The binder covers a small, alanine-rich surface where two helices meet at a short loop, with acidic and basic side chains scattered in and around it. This surface belongs to small ribosomal subunit protein bS20 from Planctomycetota, and the binder is an antibody Fv with a heavy and a light chain.

Target sequence: MAHTKSALKRHRQSEKRNLRNRIAKSSVKSQIKKTLAAIEAGDLAMAKEAFRLATQQLDKAAKNRTIHPNEASRRKSRIARRIAALKK

Starting design: VH: QVQLVESGPALVKPTQTLTLTCSFSGFSLDDELMGVSWIRQPPGKALEWLALIFYNDKKRYSSSLKTRLTISKDTSKSQVVLTMTNMDPVDTATYYCARSTLLVKRGSVNITLWGRGTLVTVSS VL: QPVLTQPPSASGTPGQRVTISCSGSSSNIGAYPVSWYQQVPGTAPKLLIYGNKYRPSGVPDRFSGSKSATSASLAISGLQSEDEADYYCAASDTSLPLSVVFGGGTKLTVL

Co-folded model of the target and the binder:
Amino acid sequence: MAHTKSALKRHRQSEKRNLRNRIAKSSVKSQIKKTLAAIEAGDLAMAKEAFRLATQQLDKAAKNRTIHPNEASRRKSRIARRIAALKK
Amino acid sequence: QVQLVESGPALVKPTQTLTLTCSFSGFSLDDELMGVSWIRQPPGKALEWLALIFYNDKKRYSSSLKTRLTISKDTSKSQVVLTMTNMDPVDTATYYCARSTLLVKRGSVNITLWGRGTLVTVSS
Amino acid sequence: QPVLTQPPSASGTPGQRVTISCSGSSSNIGAYPVSWYQQVPGTAPKLLIYGNKYRPSGVPDRFSGSKSATSASLAISGLQSEDEADYYCAASDTSLPLSVVFGGGTKLTVL
């Protein structure tokens, strides 16, 4: 009986965490999409601004373990290279 | 947080010179490809672009108003100034300053953020 | 006299799809990307669409833009009462590089 209550608590906490992670991942995906759109449009200033916001969300997601820190670093690096290439 | 605020409101008499100051924060005109535009809107009428100044002091003026307009900047104060000579009652409008960006390799501009506007009334 | 031609008004009911046209020439819409601005009565304009079709942060995906030859179109799907506003198209023009020309504006009424 005591072991069953612990298992139920763990399950509820896992469900809440999964929901928070899904919301955070969706927010990051949306902001990355806005950043890529600005790059594609050729607006370097808007791309840099959108990238700053995306970076904040990626760093928060990595800190909260919503995504792996290495994944956050790779995504930031890829976007930064595209912004730099746009300047050329 | 990015923000632009126009000086005024203003009441000027016909033939007088209008001077408007745009004070902004959250961005700098030292930043590459940044600029500030002035746009006006007479009451109940459409938007009309007036002038633009970029970070590198490059300037553009509406063809129809070019002889009456002067735009300048003070990057250290985060300010842009528009001067318009020989004011007339038809120049009565809300005047906006707006952050503008250059679209790389396109030769065009994007007006990204507008100030709240300031009413300029030209009346005897 | 606006360089870009828009219908002076448009209307729709909540939930409908409305389109607003913007007609220009080879020197403006034909040469440069189109932007759209929303102006709610009593407020400053807000960037709605840039680069013909891209939405900045904070603009819902029910707003879309497109361009064909020398004409552009703004579409609003799932029309809502807060979409009641004036809408302006804009582009640069080859006659004066880095200039901006606006459409005459379209007043959208939501019934």

All structures and binding effects here are computed, and only experiments could confirm them. Residues are numbered sequentially along each chain, not by an antibody scheme. Each design is made from, and compared with, the current lead, which at first is the starting design.

## Design 1: light position 50

What does the swap light Y50R do? It is expected to reduce affinity sharply. The tyrosine, a framework residue, rests against target A38, A41 and M46, whereas the arginine variant cannot be placed reliably on the target. A flexible, charged side chain is probably a poor substitute for a ring on this nonpolar patch.

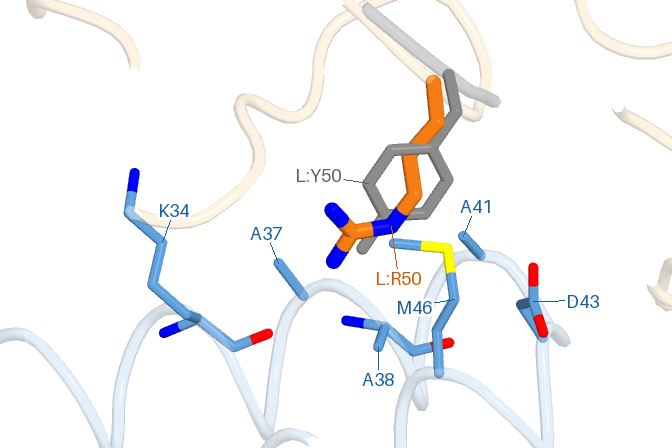
Light Y50R is laid onto the earlier pose, with the old side chain in gray, the new one in orange and target residues, including A38, A41 and M46, in blue. Each close-up shows one of several predicted models, with close polar atoms joined by dashes; the description keeps to bonds found in a majority of the models.

## Design 2: heavy position 99

Can one positive residue stand in for another, as in heavy R99K? A large loss of affinity is expected. The arginine, in CDR-H3, forms a salt bridge with target E49, and with lysine no dependable complex emerges. Since the charge is preserved, arginine's longer reach or its broad hydrogen-bonding tip may be what matters.

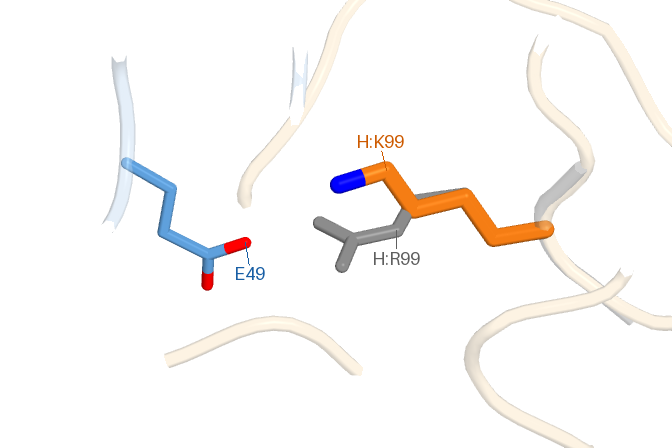
Heavy R99K is overlaid on the earlier pose beside target E49.

## Design 3: heavy position 101

What happens when heavy T101S removes a methyl group from CDR-H3? The swap is expected to enhance affinity, and this design becomes the current lead. Threonine hydrogen-bonds to target D43 and leans on A45; serine keeps the bond and gives up the A45 contact. The smaller residue may fit more easily into a tight space.

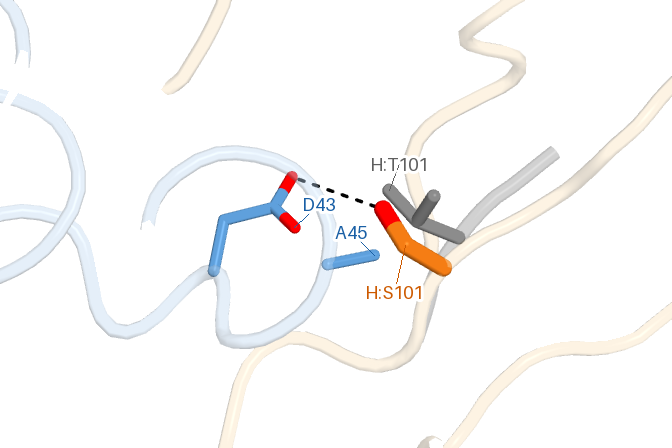
Heavy T101S is shown with target D43 and A45.

## Design 4: heavy position 101

How does a longer side chain fare there, with heavy S101M? Predicted affinity falls steeply. Methionine has no hydroxyl to replace serine's hydrogen bond to target D43, and the variant has no trustworthy bound arrangement. Both the missing bond and the added bulk could contribute.

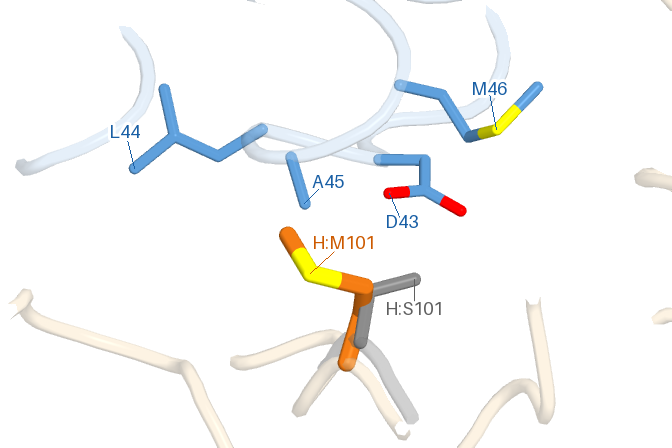
Heavy S101M is laid onto the earlier pose near target D43, L44, A45 and M46.

## Design 5: heavy positions 102 and 110

What comes of the CDR-H3 pair heavy L102E/N110L? Together the swaps are expected to reduce affinity greatly. Heavy L102 only grazes target G42, D43 and L44, and glutamate finds no lasting contact. Leucine at 110 meets target M46 but forfeits asparagine's hydrogen bond to D43, while light Y54 stops resting against target E40.

Removing a partner of target D43 while adding negative charge nearby could be costly, though this design alone cannot separate the effects.

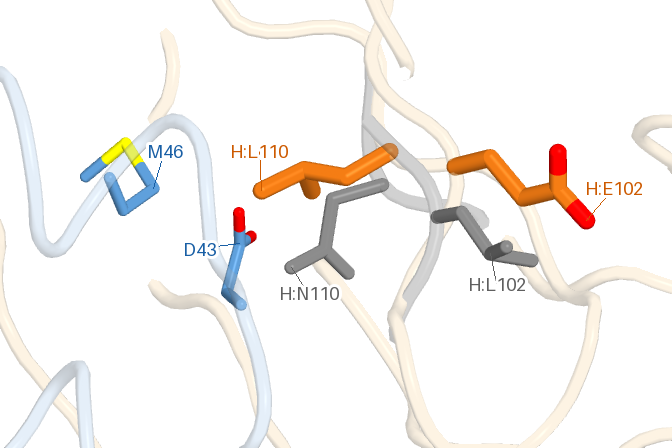
Heavy L102E/N110L appears with target D43 and M46.

## Design 6: light position 50

Does light Y50R behave differently now that the heavy chain carries S101? It is again expected to reduce affinity severely. In the current lead, the tyrosine covers target A38, A41 and M46 and also hydrogen-bonds to the A38 backbone. Arginine once more leaves the binding mode unresolved, suggesting a mismatch with the patch in either background.

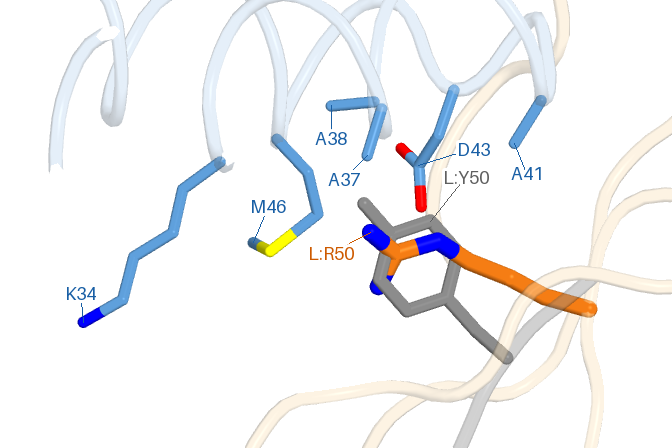
Light Y50R is shown among target K34, A37, A38, A41, D43 and M46.

## Design 7: heavy position 110

What does heavy N110L do by itself? It is expected to reduce affinity. Leucine cannot make asparagine's hydrogen bond and merely brushes target D43, a plausible reason for the drop. The backbone hydrogen bond between heavy V104 and target G42 also goes, as does the packing of light Y54 against target E40. The setback is smaller than in design 5, which suggests that heavy L102E adds a cost there.

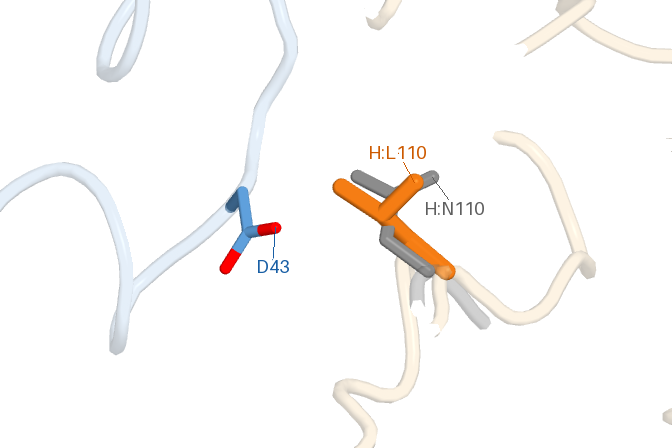
Heavy N110L is drawn next to target D43.

## Design 8: heavy position 102

How is an aromatic ring received in heavy L102Y? Predicted affinity stays about the same, and the current lead keeps leucine. Both side chains only skim target G42, D43 and L44, so the ring seems to find little to gain or disturb.

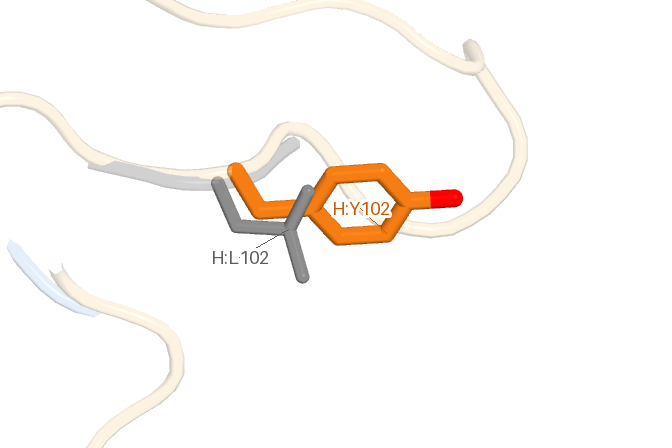
Heavy L102Y is shown with no target residue close enough to draw.

## Design 9: light position 54

What follows from enlarging a CDR-L2 ring with light Y54W? Affinity is expected to hold roughly steady, so the swap is not kept. Tyrosine lies against target A37, E40 and A41 and hydrogen-bonds to E40. Tryptophan stays against A37 and E40 but loses the bond and the A41 contact, hinting that neither is worth much.

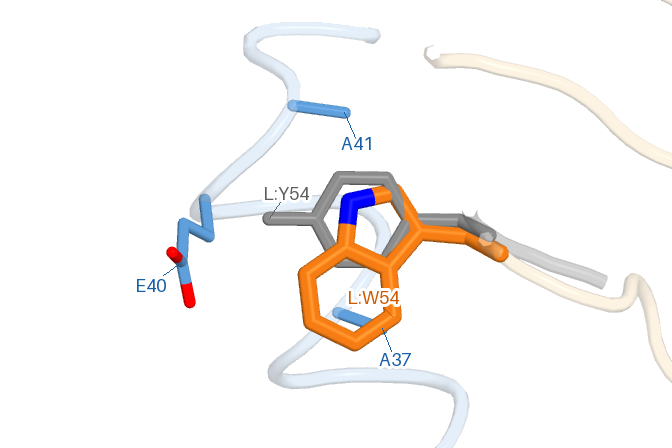
Light Y54W is shown with target A37, E40 and A41.

## Design 10: light position 54

And a positive charge in the same place, light Y54K? This swap is expected to reduce affinity. Lysine retains contact with target A37 and A41 and turns the hydrogen bond to E40 into a salt bridge. Elsewhere, heavy R99 reaches target A45, light L47 meets target M46, and light R55 gains a backbone hydrogen bond with target K34, while heavy V104 loses its bond to target G42.

These contacts do not explain the decline. A new salt bridge is no guarantee of better predicted binding.

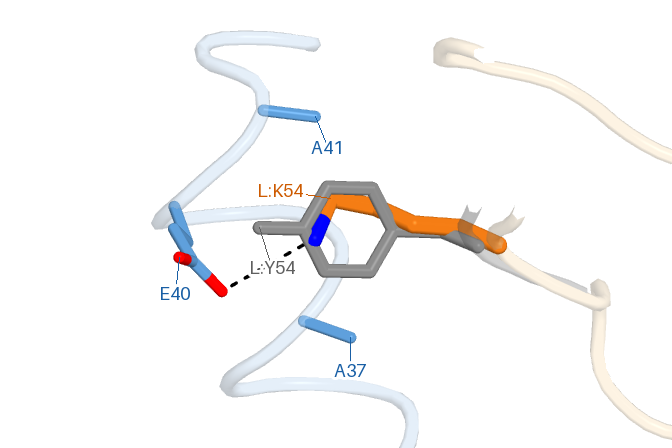
Light Y54K appears beside target A37, E40 and A41.

## Design 11: heavy 31 and light 50

How does heavy D31A/light Y50M compare with the current lead? Its expected affinity is far lower. Heavy D31, in CDR-H1, has no persistent target contact, whereas light Y50 covers target A38, A41 and M46 and bonds to the A38 backbone. The variant yields no reliable complex. Losing the ring is the likelier cause, but neither swap is tested alone.

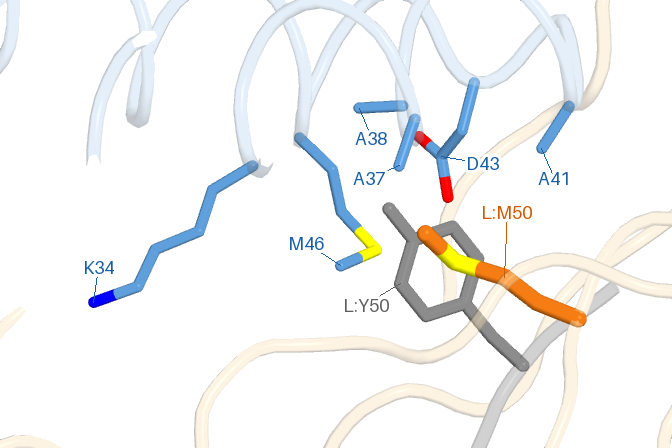
Light Y50M is shown with nearby target residues, including A38, A41 and M46.

## Design 12: heavy 101 and light 50

What about heavy S101N/light Y50G? The pair is expected to reduce affinity markedly. Glycine strips away the side chain that covers target A38, A41 and M46, and asparagine adds bulk where serine bonds to target D43. No convincing placement results, and either swap, or both, could be responsible.

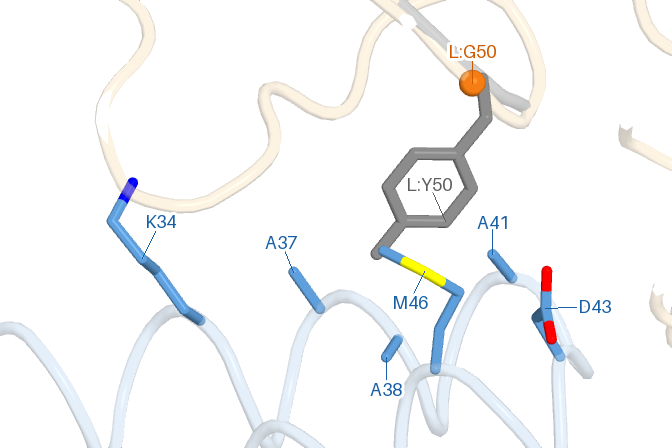
Light Y50G is overlaid on the earlier pose near target residues including A38, A41 and M46.

## Design 13: light position 54

What if light Y54S shrinks the CDR-L2 side chain? Little change in affinity is expected, and the current lead stands. Tyrosine's contacts with target A37, E40 and A41 dwindle to a faint touch on A37. Light L47 picks up target M46, and heavy V104 loses its backbone bond to target G42. The ring at light 54 appears dispensable, despite the surface it touches.

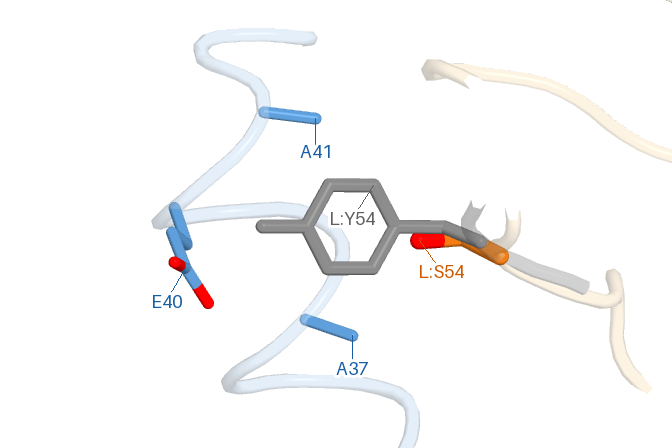
Light Y54S is drawn with target A37, E40 and A41.

## Design 14: heavy position 102

Where does heavy L102H leave the design? It is expected to reduce affinity. Leucine's glancing contacts with target G42, D43 and L44 narrow to G42 alone, which hardly explains the result. With tyrosine tolerated and glutamate apparently costly, this position may prefer a more hydrophobic side chain, perhaps to support the antibody's own loop.

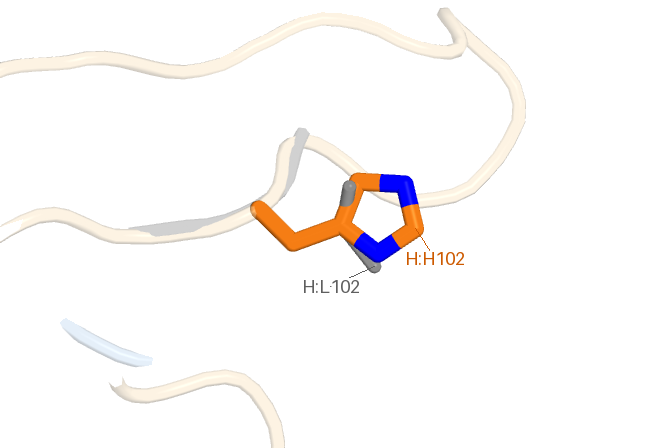
Heavy L102H appears without target residues, as none is near enough to draw.

## Design 15: heavy position 103

Does moving a branch point matter, as in heavy L103I? The swap is expected to enhance affinity, and it joins heavy T101S in the current lead. This CDR-H3 leucine only brushes target A41, G42 and D43, while isoleucine settles against D43, and light L47 gains contact with target M46. Branching nearer the backbone may steady the loop or fit the target's turn more closely.

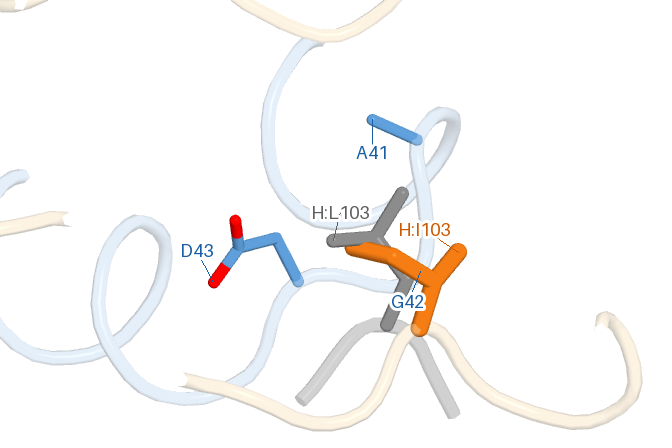
Heavy L103I is shown with target A41, G42 and D43.

## Design 16: light positions 50 and 54

What happens when both tyrosines change in light Y50F/Y54N? The pair is expected to enhance affinity, and both swaps enter the current lead. Phenylalanine gives up the hydrogen bond to the target A38 backbone, but still covers A38, A41 and M46 and now reaches D43. Asparagine drops the bond to target E40 and only grazes A37 and A41.

Heavy I103 gains contact with target G42 as heavy V104 loses both its contact and its backbone bond there, and light R55 adds a backbone hydrogen bond with target K34. A wholly nonpolar ring may suit the patch better, though neither swap can be credited alone.

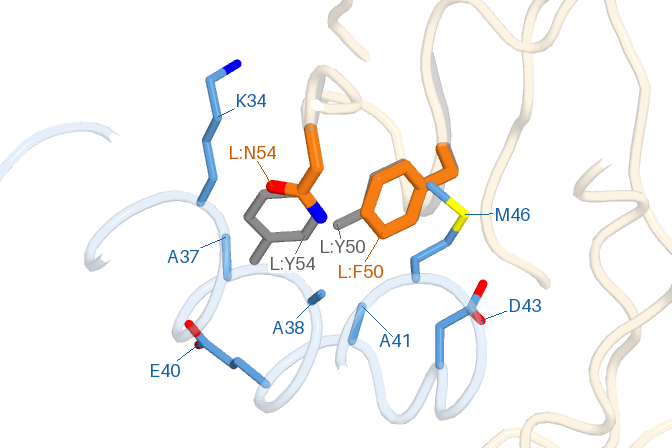
Light Y50F/Y54N is shown with target residues including A37, A38, E40, A41, D43 and M46.

## Design 17: heavy position 101

How does the interface respond to heavy S101H? A large reduction in affinity is predicted, and serine stays. Serine hydrogen-bonds to target D43, but the histidine variant cannot be positioned with any certainty. Histidine can form hydrogen bonds too, so its size is the likelier problem, in line with the methionine result.

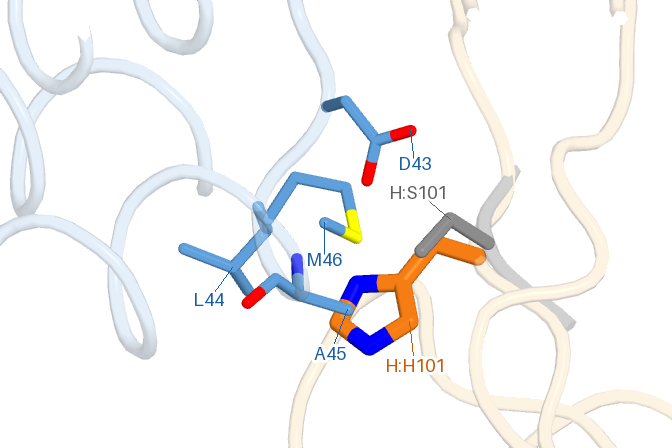
Heavy S101H is laid onto the earlier pose beside target D43, L44, A45 and M46.

## What the target asks of a binder

Design 16 ranks highest, carrying heavy T101S/L103I and light Y50F/Y54N. Its predicted affinity is far better than that of the starting design, and its interface is modelled with moderate confidence.

Its sequence: VH: QVQLVESGPALVKPTQTLTLTCSFSGFSLDDELMGVSWIRQPPGKALEWLALIFYNDKKRYSSSLKTRLTISKDTSKSQVVLTMTNMDPVDTATYYCARSSLIVKRGSVNITLWGRGTLVTVSS VL: QPVLTQPPSASGTPGQRVTISCSGSSSNIGAYPVSWYQQVPGTAPKLLIFGNKNRPSGVPDRFSGSKSATSASLAISGLQSEDEADYYCAASDTSLPLSVVFGGGTKLTVL

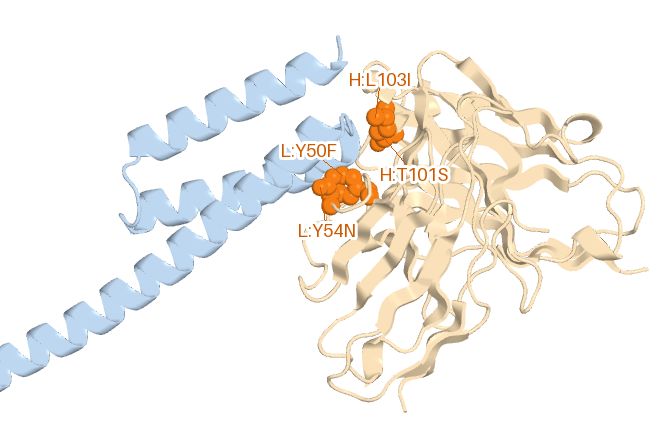
The whole complex shows the target in pale blue and the binder in pale orange, with side chains that differ from the start as orange spheres.

The predictions favor an aromatic ring at light 50, lying over target A38, A41 and M46; its hydroxyl appears unnecessary. Around target D43, they favor a close-fitting CDR-H3, with a small hydrogen-bonding serine at heavy 101, isoleucine at heavy 103 and a polar asparagine at heavy 110. Target E49 is better served by arginine than by lysine at heavy 99. Heavy L33, M34 and T112 cover the target stretch from L44 to M46, and heavy E32 pairs with target K48, but no swap tests their importance.

Light 54 and heavy 102 allow more freedom, although lysine at the former and histidine, probably also glutamate, at the latter lower predicted affinity. Above all, the predictions argue against losing the ring at light 50, putting a bulky residue at heavy 101, or assuming that charge alone is enough at heavy 99.